# A nanobody against a Bacteroidota pyrophosphokinase

The target was 2-amino-4-hydroxy-6-hydroxymethyldihydropteridine pyrophosphokinase from Bacteroidota.

Target sequence: MNDLILHIGSNIGDREENLSTCLRLLNIHCGEIINTSGIYATEAWGIKDQPEFLNQAIHLKSYQSPEDILKNIQKIECIIGKEKEFHWGPRRIDIDIIFYGKEIIETDSLVIPHPMMQKRAFVLLPLMDIIPDFIHPLLDVSIRKLTEDCMDSSYAHKIIVDPVI

Starting nanobody, numbered sequentially: QVQLQESGGGLVQAGGSLRLSCAASGSGIRFSPMGWYRQAPGKLRELVAAISDNGGTKYADSVKGRFTISRDNAKNTVYLQMNSLKAEDTAVYYCNAKTNRHLDPGNYWGQGTQVTVSS

Computed backbone of the complex, before any changes:
Amino acid sequence: MNDLILHIGSNIGDREENLSTCLRLLNIHCGEIINTSGIYATEAWGIKDQPEFLNQAIHLKSYQSPEDILKNIQKIECIIGKEKEFHWGPRRIDIDIIFYGKEIIETDSLVIPHPMMQKRAFVLLPLMDIIPDFIHPLLDVSIRKLTEDCMDSSYAHKIIVDPVI
Amino acid sequence: QVQLQESGGGLVQAGGSLRLSCAASGSGIRFSPMGWYRQAPGKLRELVAAISDNGGTKYADSVKGRFTISRDNAKNTVYLQMNSLKAEDTAVYYCNAKTNRHLDPGNYWGQGTQVTVSS
């Protein structure tokens, strides 16, 4: 059984409902949710006219392989984004794998730990809620240290304190 | 590294048909949207058609009813069926694919394929 760390984000539709539905589907298809961060609002990357993203970090226990987790995550993204409405912006829900235990994985389909996580305040701040002392297996520093050193000047702030589950 | 490979361009008579393909390689990332832009000499690049990974589509008014975009998500491939071609459809057609991932945004372009519609 492995510690699975995910980031989820939404900036289209009923964003809070999208996060809540995502948590329920993750608990069914990916593993047992054992902790969630608060919800953090951030401005959209590089485009000021998009709605703010809501961001959350999730800790699950899972027996599934990283490849099976990816497959189920993509299925959940399709379920939540089921309306066939075209849009230029992001999906109704984005689910990204940040960590899979302490494993370092680099294949055509999958890079774990997520290669951009240390460069995104909207990833690191939610992670501080749940795993501040976890040591990044490749960078060999804690989440707390990564957060202190993060040069991302993007706005991010906590808006919802309690998890929906 | 993401690479977009276009195919299917060429010379065709007015009223004819062509089918363009664009395959994205080098990543396990599902792209959304994927689509086609075109640029005629001396003109700005313009959207032709785009499709999201959930199947939603958008078309330029000038091609509605004549062009159909579709995608094969398993192959990261987008297709443009172009029917009832007109001289004004003559252009270089460019494939575009975006990751639209919050953590890792990306915007990728193909090298372009020439479509020439003769009278």
């Amino acid at each position: 059984m492995n510690d699975l760390i995910l980031h989820i984000g939404s900036n289209i539709g009923d964003r809070e409902e999208n996060l809540s539905t995502c948590l329920r589907l993750l608990n069914i298809h990916c593993g047992e949710i054992i902790n969630t961060s608060g919800i953090y609002a951030t401005e959209a990357w590089g485009i000021k006219d998009q709605p703010e993203f809501l961001n959350q970090a999730i800790h699950l226990k899972s027996y599934q392989s990283p490849e099976d987790i990816l497959k189920n995550i993509q299925k959940i993204e399709c379920i939540i984004g089921k309306e066939k409405e075209f849009h230029w912006g992001p999906r109704r829900i984005d689910i990204d794998i940040i960590f899979y235990g302490k494993e370092i994985i680099e294949t055509d389909s999958l890079v774990i730990p997520h290669p951009m996580m240390q460069k995104r305040a909207f990833v690191l701040l939610p992670l501080m809620d749940i795993i501040p002392d976890f040591i990044h297996p490749l960078l060999d520093v804690s989440i707390r240290k990564l957060t202190e050193d993060c040069m991302d000047s993007s706005y991010a702030h906590k808006i919802i304190v309690d998890p929906v589950i | 590294q993401v690479q977009l490979q276009e195919s299917g361009g060429g010379l065709v008579q007015a009223g004819g048909s062509l089918r363009l393909s664009c395959a994205a390689s080098g990543s396990g990332i599902r792209f959304s949207p994927m689509g086609w832009y075109r640029q005629a000499p001396g003109k700005l690049r313009e959207l032709v058609a785009a499709i999201s990974d959930n199947g939603g589509t958008k078309y330029a008014d000038s091609v509605k009813g004549r062009f159909t975009i579709s995608r094969d998500n398993a192959k990261n491939t987008v297709y443009l069926q172009m029917n009832s071609l007109k001289a004004e459809d003559t252009a270089v057609y460019y494939c575009n694919a975006k990751t639209n991932r919050h953590l890792d945004p990306g915007n990728y372009w193909g090298q372009g394929t020439q479509v020439t519609v003769s009278s």

All structures and binding effects here came from computation rather than measurement.

## The target's Trp88 loop and acidic patch

The first mutant, with Arg30 to Asn, Pro33 to Arg, Asp53 to Ser and Asn100 to Phe, showed poorer predicted binding and was discarded. It could not be placed reliably on the target. Losing Asp53's salt bridge to target Arg91 while adding an arginine near that basic loop may have hurt.

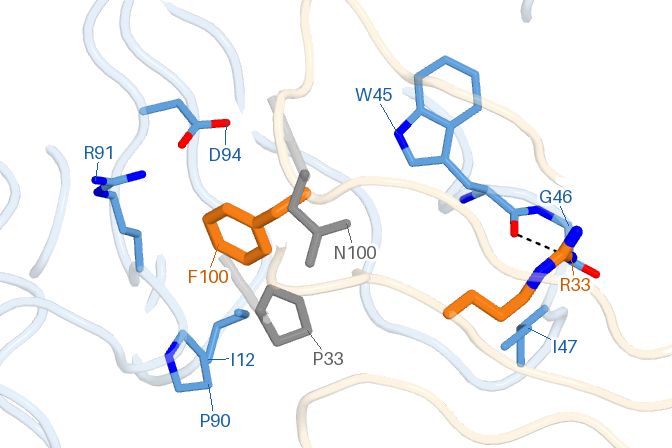
Asn100 to Phe and Pro33 to Arg near target Trp45, Pro90 and Arg91, with old side chains gray, new ones orange and target residues blue. Throughout, dashed lines are the polar contacts of just the one model drawn; a bond that most other predictions lack is treated as absent in the text.

Judged against the parent sequence, Ser32 to Leu, Asn54 to Tyr, Gly56 to Tyr and Arg101 to His diminished predicted binding, so the parent stayed. No dependable pose emerged. Arg101 in CDR3 had formed salt bridges with target Glu77, Asp94 and Asp96, an acidic patch that a shorter, mostly neutral histidine would probably serve poorly.

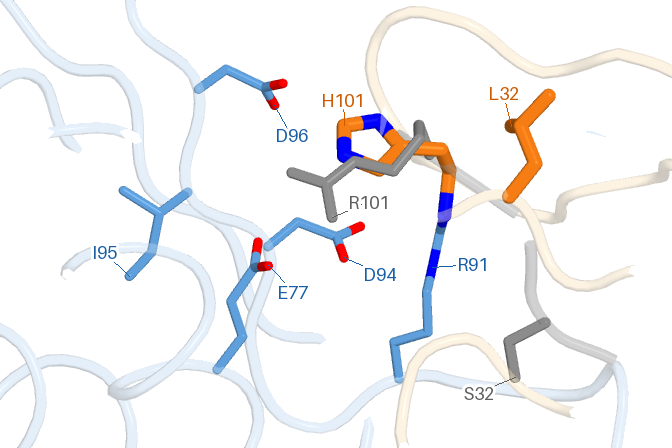
Arg101 to His and Ser32 to Leu near target Glu77, Arg91, Asp94 and Asp96.

The outcome of Pro33 to Glu, Asn54 to Asp, Gly56 to Ala and Asn100 to Phe was a predicted gain in binding, and this mutant became the parent. In CDR2, Asp54 traded a hydrogen bond to the target's Glu83 backbone for a salt bridge with Lys82 and a hydrogen bond to His87. Ala56 rested against target His87 and Trp88, Glu33 kept the Trp88 contact, and Phe100 lay against target Gly89 and Pro90. The nanobody also repositioned, letting its Arg30 reach target Leu70 and the Ile95 backbone, so no single substitution could take the credit.

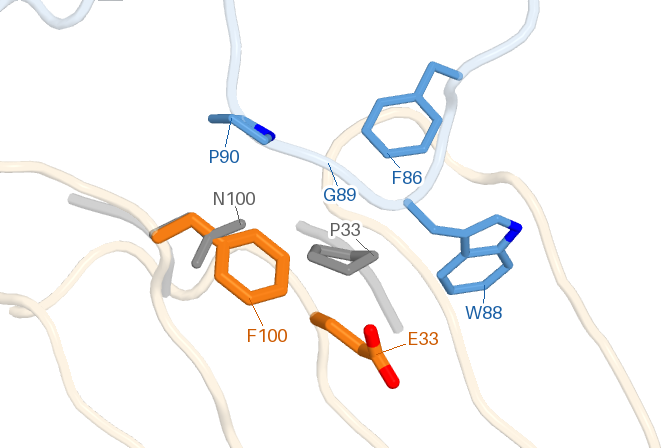
Asn100 to Phe and Pro33 to Glu beside target Phe86, Trp88, Gly89 and Pro90.

## The CDR1 and CDR2 contacts

The mutant with Ser27 to Glu, Gly28 to Gln and Asp53 to Asn showed poorer predicted binding and was dropped. The backbone hydrogen bond between Gly28 and target Asp108 disappeared, and neutral Asn53 lost the aspartate's salt bridges with target Lys82 and Arg91. As the nanobody moved, its Arg30 also left target Leu70, Gln74 and Glu77.

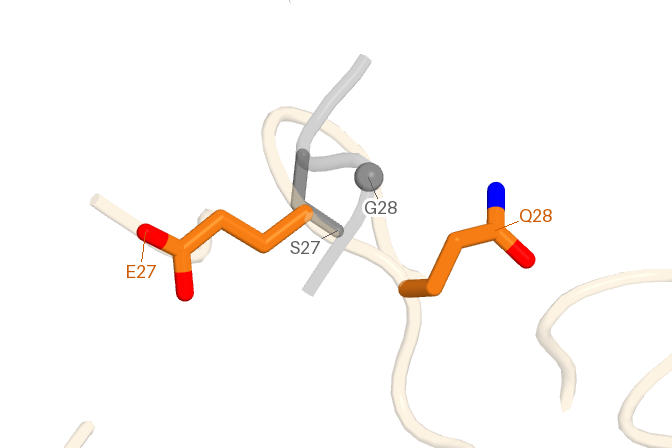
Gly28 to Gln and Ser27 to Glu, with the old binder laid onto the new pose and no target residue close enough to draw.

Relative to the parent, Gly26 to Lys, Ile51 to Glu and Lys58 to Asp improved predicted binding and were carried forward. Gly26 had only grazed target Glu106 and Asp108, whereas Lys26 made a backbone hydrogen bond to Asp108, and its charge plausibly suited that acidic edge. Binder Asp104 gained contact with target His114. Positions 51 and 58 met target Trp88 much as before, leaving their contribution unexplained.

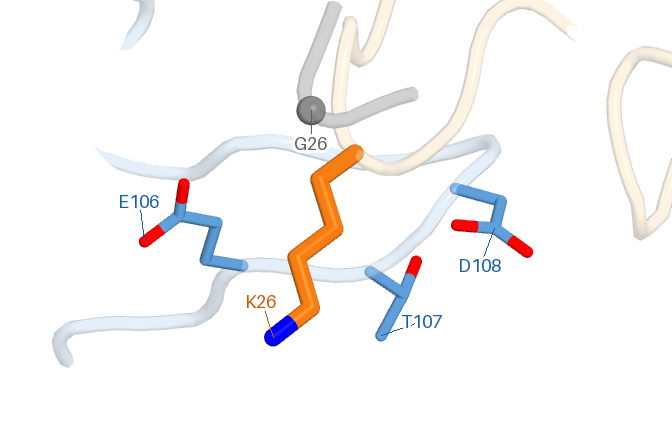
Gly26 to Lys beside target Glu106, Thr107 and Asp108.

The result of Ser52 to Ala with Phe100 to Asn was a predicted loss of binding, and neither was kept. Asn100 exchanged contact with target Gly89 and Pro90 for a hydrogen bond to Arg91. Ala52 lost the serine's hold on target Trp88, binder Ala50 and Ala56 left that ring too, and Asp54 lost its hydrogen bond to target His87.

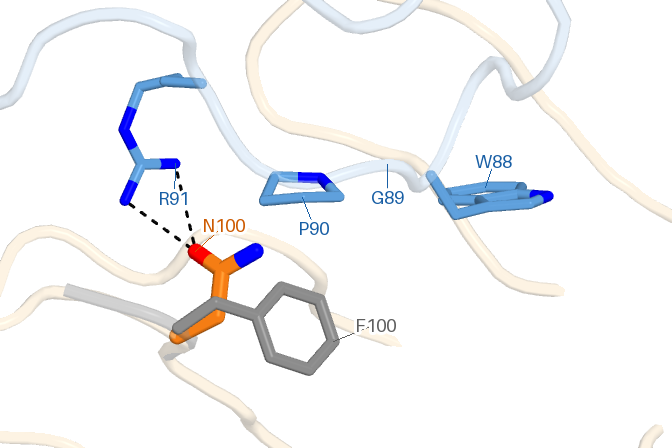
Phe100 to Asn beside target Trp88, Gly89, Pro90 and Arg91.

The Gly28 to His and Arg30 to His mutant was predicted to bind more poorly and was set aside. His28 leaned on target Ser109 instead of bonding to the Asp108 backbone. His30 met target Arg91, giving up the arginine's salt bridges with Glu77 and Asp96 and its contact with Leu70 and Gln74. That site appeared to reward a long, positively charged side chain.

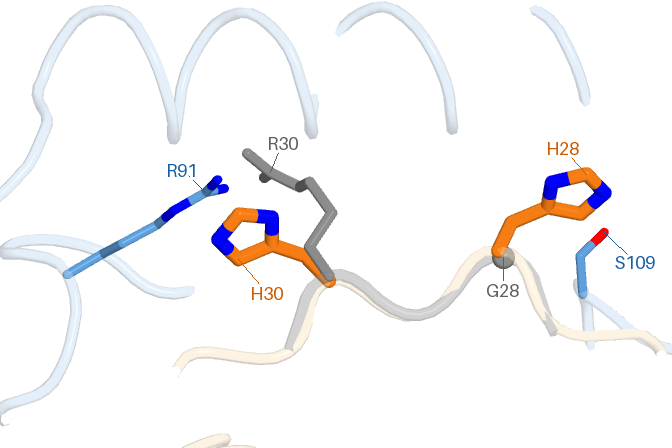
Arg30 to His and Gly28 to His near target Arg91 and Ser109, with the old binder laid onto the new pose.

## The surface around target Lys82

Compared with the parent, Asp54 to Lys, Asp58 to Gly and Arg101 to Ser greatly diminished predicted binding and were rejected. No trustworthy pose was found. Lys54 would put a positive charge where aspartate had paired with target Lys82, while Ser101 could not form salt bridges with the acidic patch. Either might have been costly.

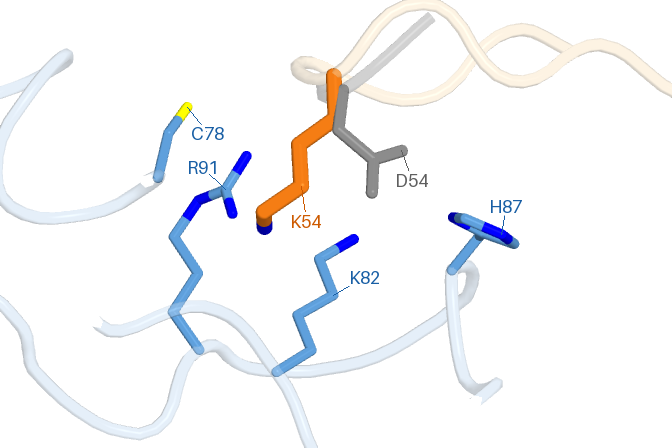
Asp54 to Lys near target Lys82, His87 and Arg91, with the mutant laid onto the earlier design's pose.

The outcome of Ser27 to Lys, Asp53 to Arg, Asp54 to Phe and Thr57 to Val was a large predicted loss of binding, leaving the parent in place. The placement was again uncertain. Ser27 and Thr57 had been marginal contacts, so the likelier cause was removing the aspartates that faced target Lys82 and Arg91 and adding a potentially repulsive arginine.

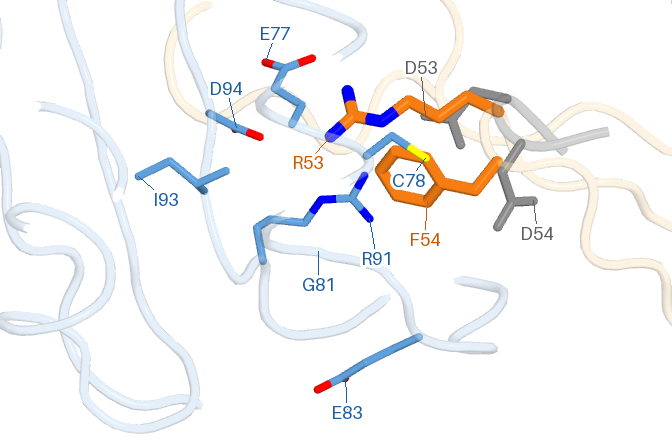
Asp54 to Phe and Asp53 to Arg near target Glu77, Glu83 and Arg91.

## The surfaces meeting CDR3

The Thr99 to Ser and Phe100 to Asn mutant showed better predicted binding and became the parent. Asn100 hydrogen-bonded to target Arg91, while binder Lys26 settled against target Glu106 and framework Asn76 against target Asp108. Binder positions 50, 56 and 58 lost contact with target Trp88. Neither residue at position 99 touched the target consistently, so the contacts did not explain serine's role. Because Phe100 to Asn had fared worse alongside Ala52, its partner substitution evidently mattered.

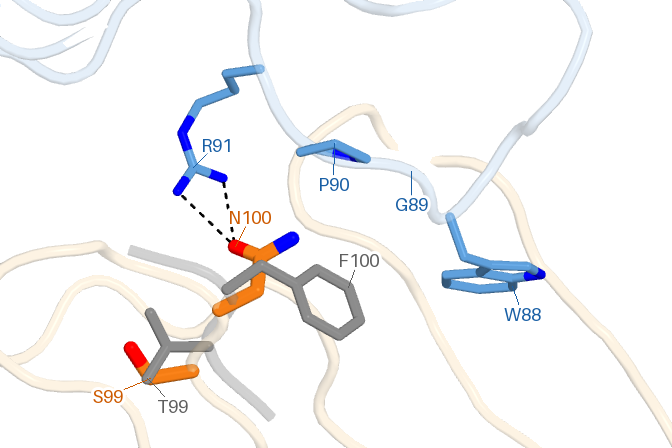
Phe100 to Asn and Thr99 to Ser near target Trp88, Pro90 and Arg91.

Against this parent, Gly28 to Pro, Asp54 to Ser, Asn100 to Phe and Pro105 to Leu sharply reduced predicted binding and were discarded. The complex could not be modelled reliably. Proline lacks a backbone amide hydrogen, which may have disrupted bonding to target Asp108, and Ser54 could not form the salt bridge with target Lys82. Pro105's fit against target Trp45 was also at stake.

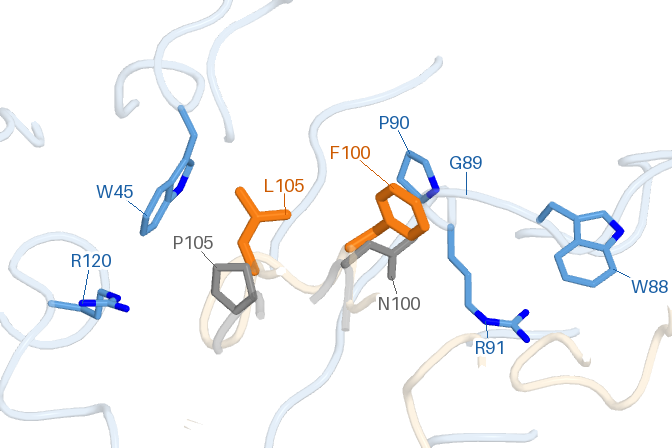
Asn100 to Phe and Pro105 to Leu near target Trp45, Pro90 and Arg91.

The result of Asn100 to Asp with His102 to Lys was no real change in predicted binding, so the parent stayed. Asp100 turned the hydrogen bond with target Arg91 into a salt bridge. Lys102 still lay against target Phe53 and Phe122, but replaced the histidine's hydrogen bonds to Asn55 and Asp94 with one to the Glu43 backbone. Both substitutions may have been tolerated, or their effects may have cancelled.

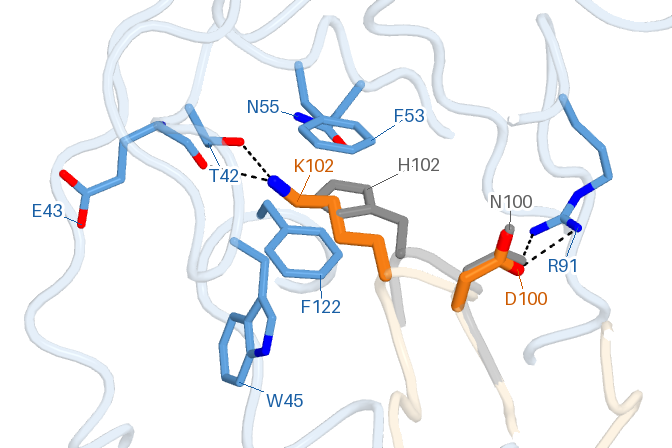
His102 to Lys and Asn100 to Asp near target Glu43, Phe53, Asn55, Arg91 and Phe122.

The mutant with Gly28 to Ile, Ser52 to Gly, Asn100 to Phe and Pro105 to Asp showed far poorer predicted binding and was dropped. Without a credible pose, the cause remained uncertain. Ile28 might have crowded target Asp108, Gly52 had no side chain to offer target Trp88, and charged Asp105 seemed a poor partner for target Trp45.

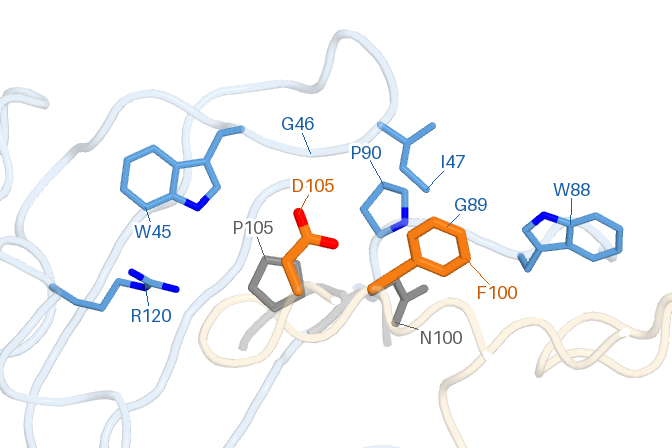
Asn100 to Phe and Pro105 to Asp near target Trp45, Trp88, Pro90 and Arg120.

## The contacts at target Asp108 and His114

Judged against the parent, Lys26 to Gly, Ser32 to Ala, Ala56 to Trp and Asp104 to Glu weakened predicted binding and were not retained. Gly26 kept the backbone hydrogen bond to target Asp108 but lost contact with Glu106. The longer Glu104 met target Met116 instead of hydrogen-bonding to His114. Trp56 touched target His87 as alanine had, and position 32 stayed peripheral.

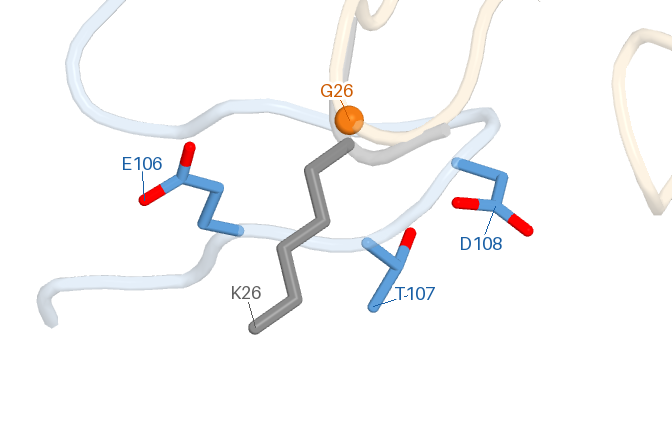
Lys26 to Gly beside target Glu106, Thr107 and Asp108.

The outcome of Lys26 to Arg, Arg30 to Tyr, Ser32 to Phe and Asp104 to Ser was a large predicted loss of binding, and the parent stood. Tyr30 preserved contact with target Leu70 and Gln74 but lost the salt bridges to Glu77 and Asp96, suggesting that bulk could not replace charge. Arg26 and Gly28 no longer hydrogen-bonded to target Asp108. Ser104 still bonded to target His114, while Phe32 found no lasting partner.

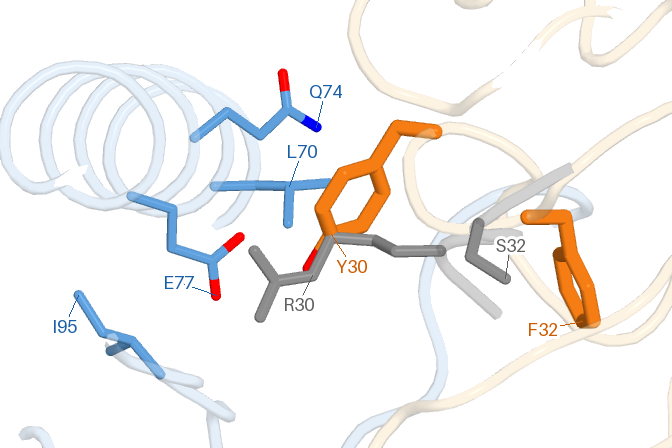
Arg30 to Tyr and Ser32 to Phe near target Leu70, Gln74, Glu77 and Ile95, with the old binder laid onto the new pose.

## The interface as a whole

The best design was the mutant that introduced Ser99. It also retained Lys26, Glu33, Glu51, Asp54, Ala56 and Asp58, with position 100 back to asparagine. Its predicted binding was far better than the starting nanobody's, although the modelled interface was only moderately certain.

Final nanobody: QVQLQESGGGLVQAGGSLRLSCAASKSGIRFSEMGWYRQAPGKLRELVAAESDDGATDYADSVKGRFTISRDNAKNTVYLQMNSLKAEDTAVYYCNAKSNRHLDPGNYWGQGTQVTVSS

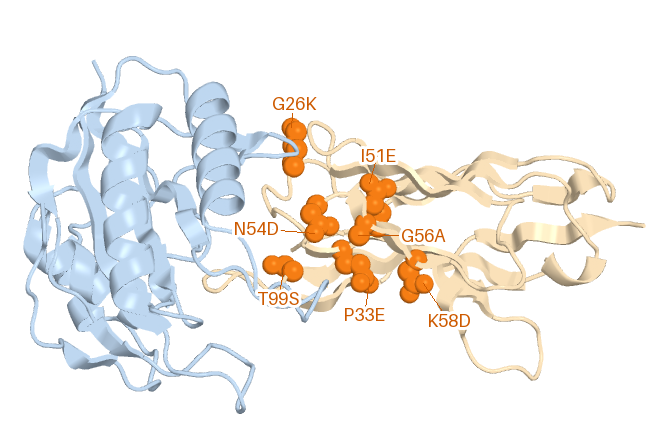
The final complex, with the target pale blue, the binder pale orange and side chains differing from the start as orange spheres.

The predictions favored matching each charged patch: binder Arg30 and Arg101 against target Glu77 and Asp96, binder Asp53 and Asp54 against target Lys82 and Arg91, and binder Lys26 beside target Glu106. They also favored Gly28, whose backbone bonded to target Asp108, and Ser52 against target Trp88.

In CDR3, His102 and Leu103 occupied a largely hydrophobic surface around target Phe53, Phe122 and Val123, although Leu103 was never varied. Asp104 met target His114, and Pro105 met target Trp45. Position 100 was more permissive, with asparagine, aspartate or phenylalanine accommodated in some combinations.

Since substitutions always came in groups, individual preferences remained inferences. On that basis, the predictions favored avoiding any side chain at binder position 28, loss of the arginines at 30 and 101, and neutral or positive replacements for the aspartates at 53 and 54.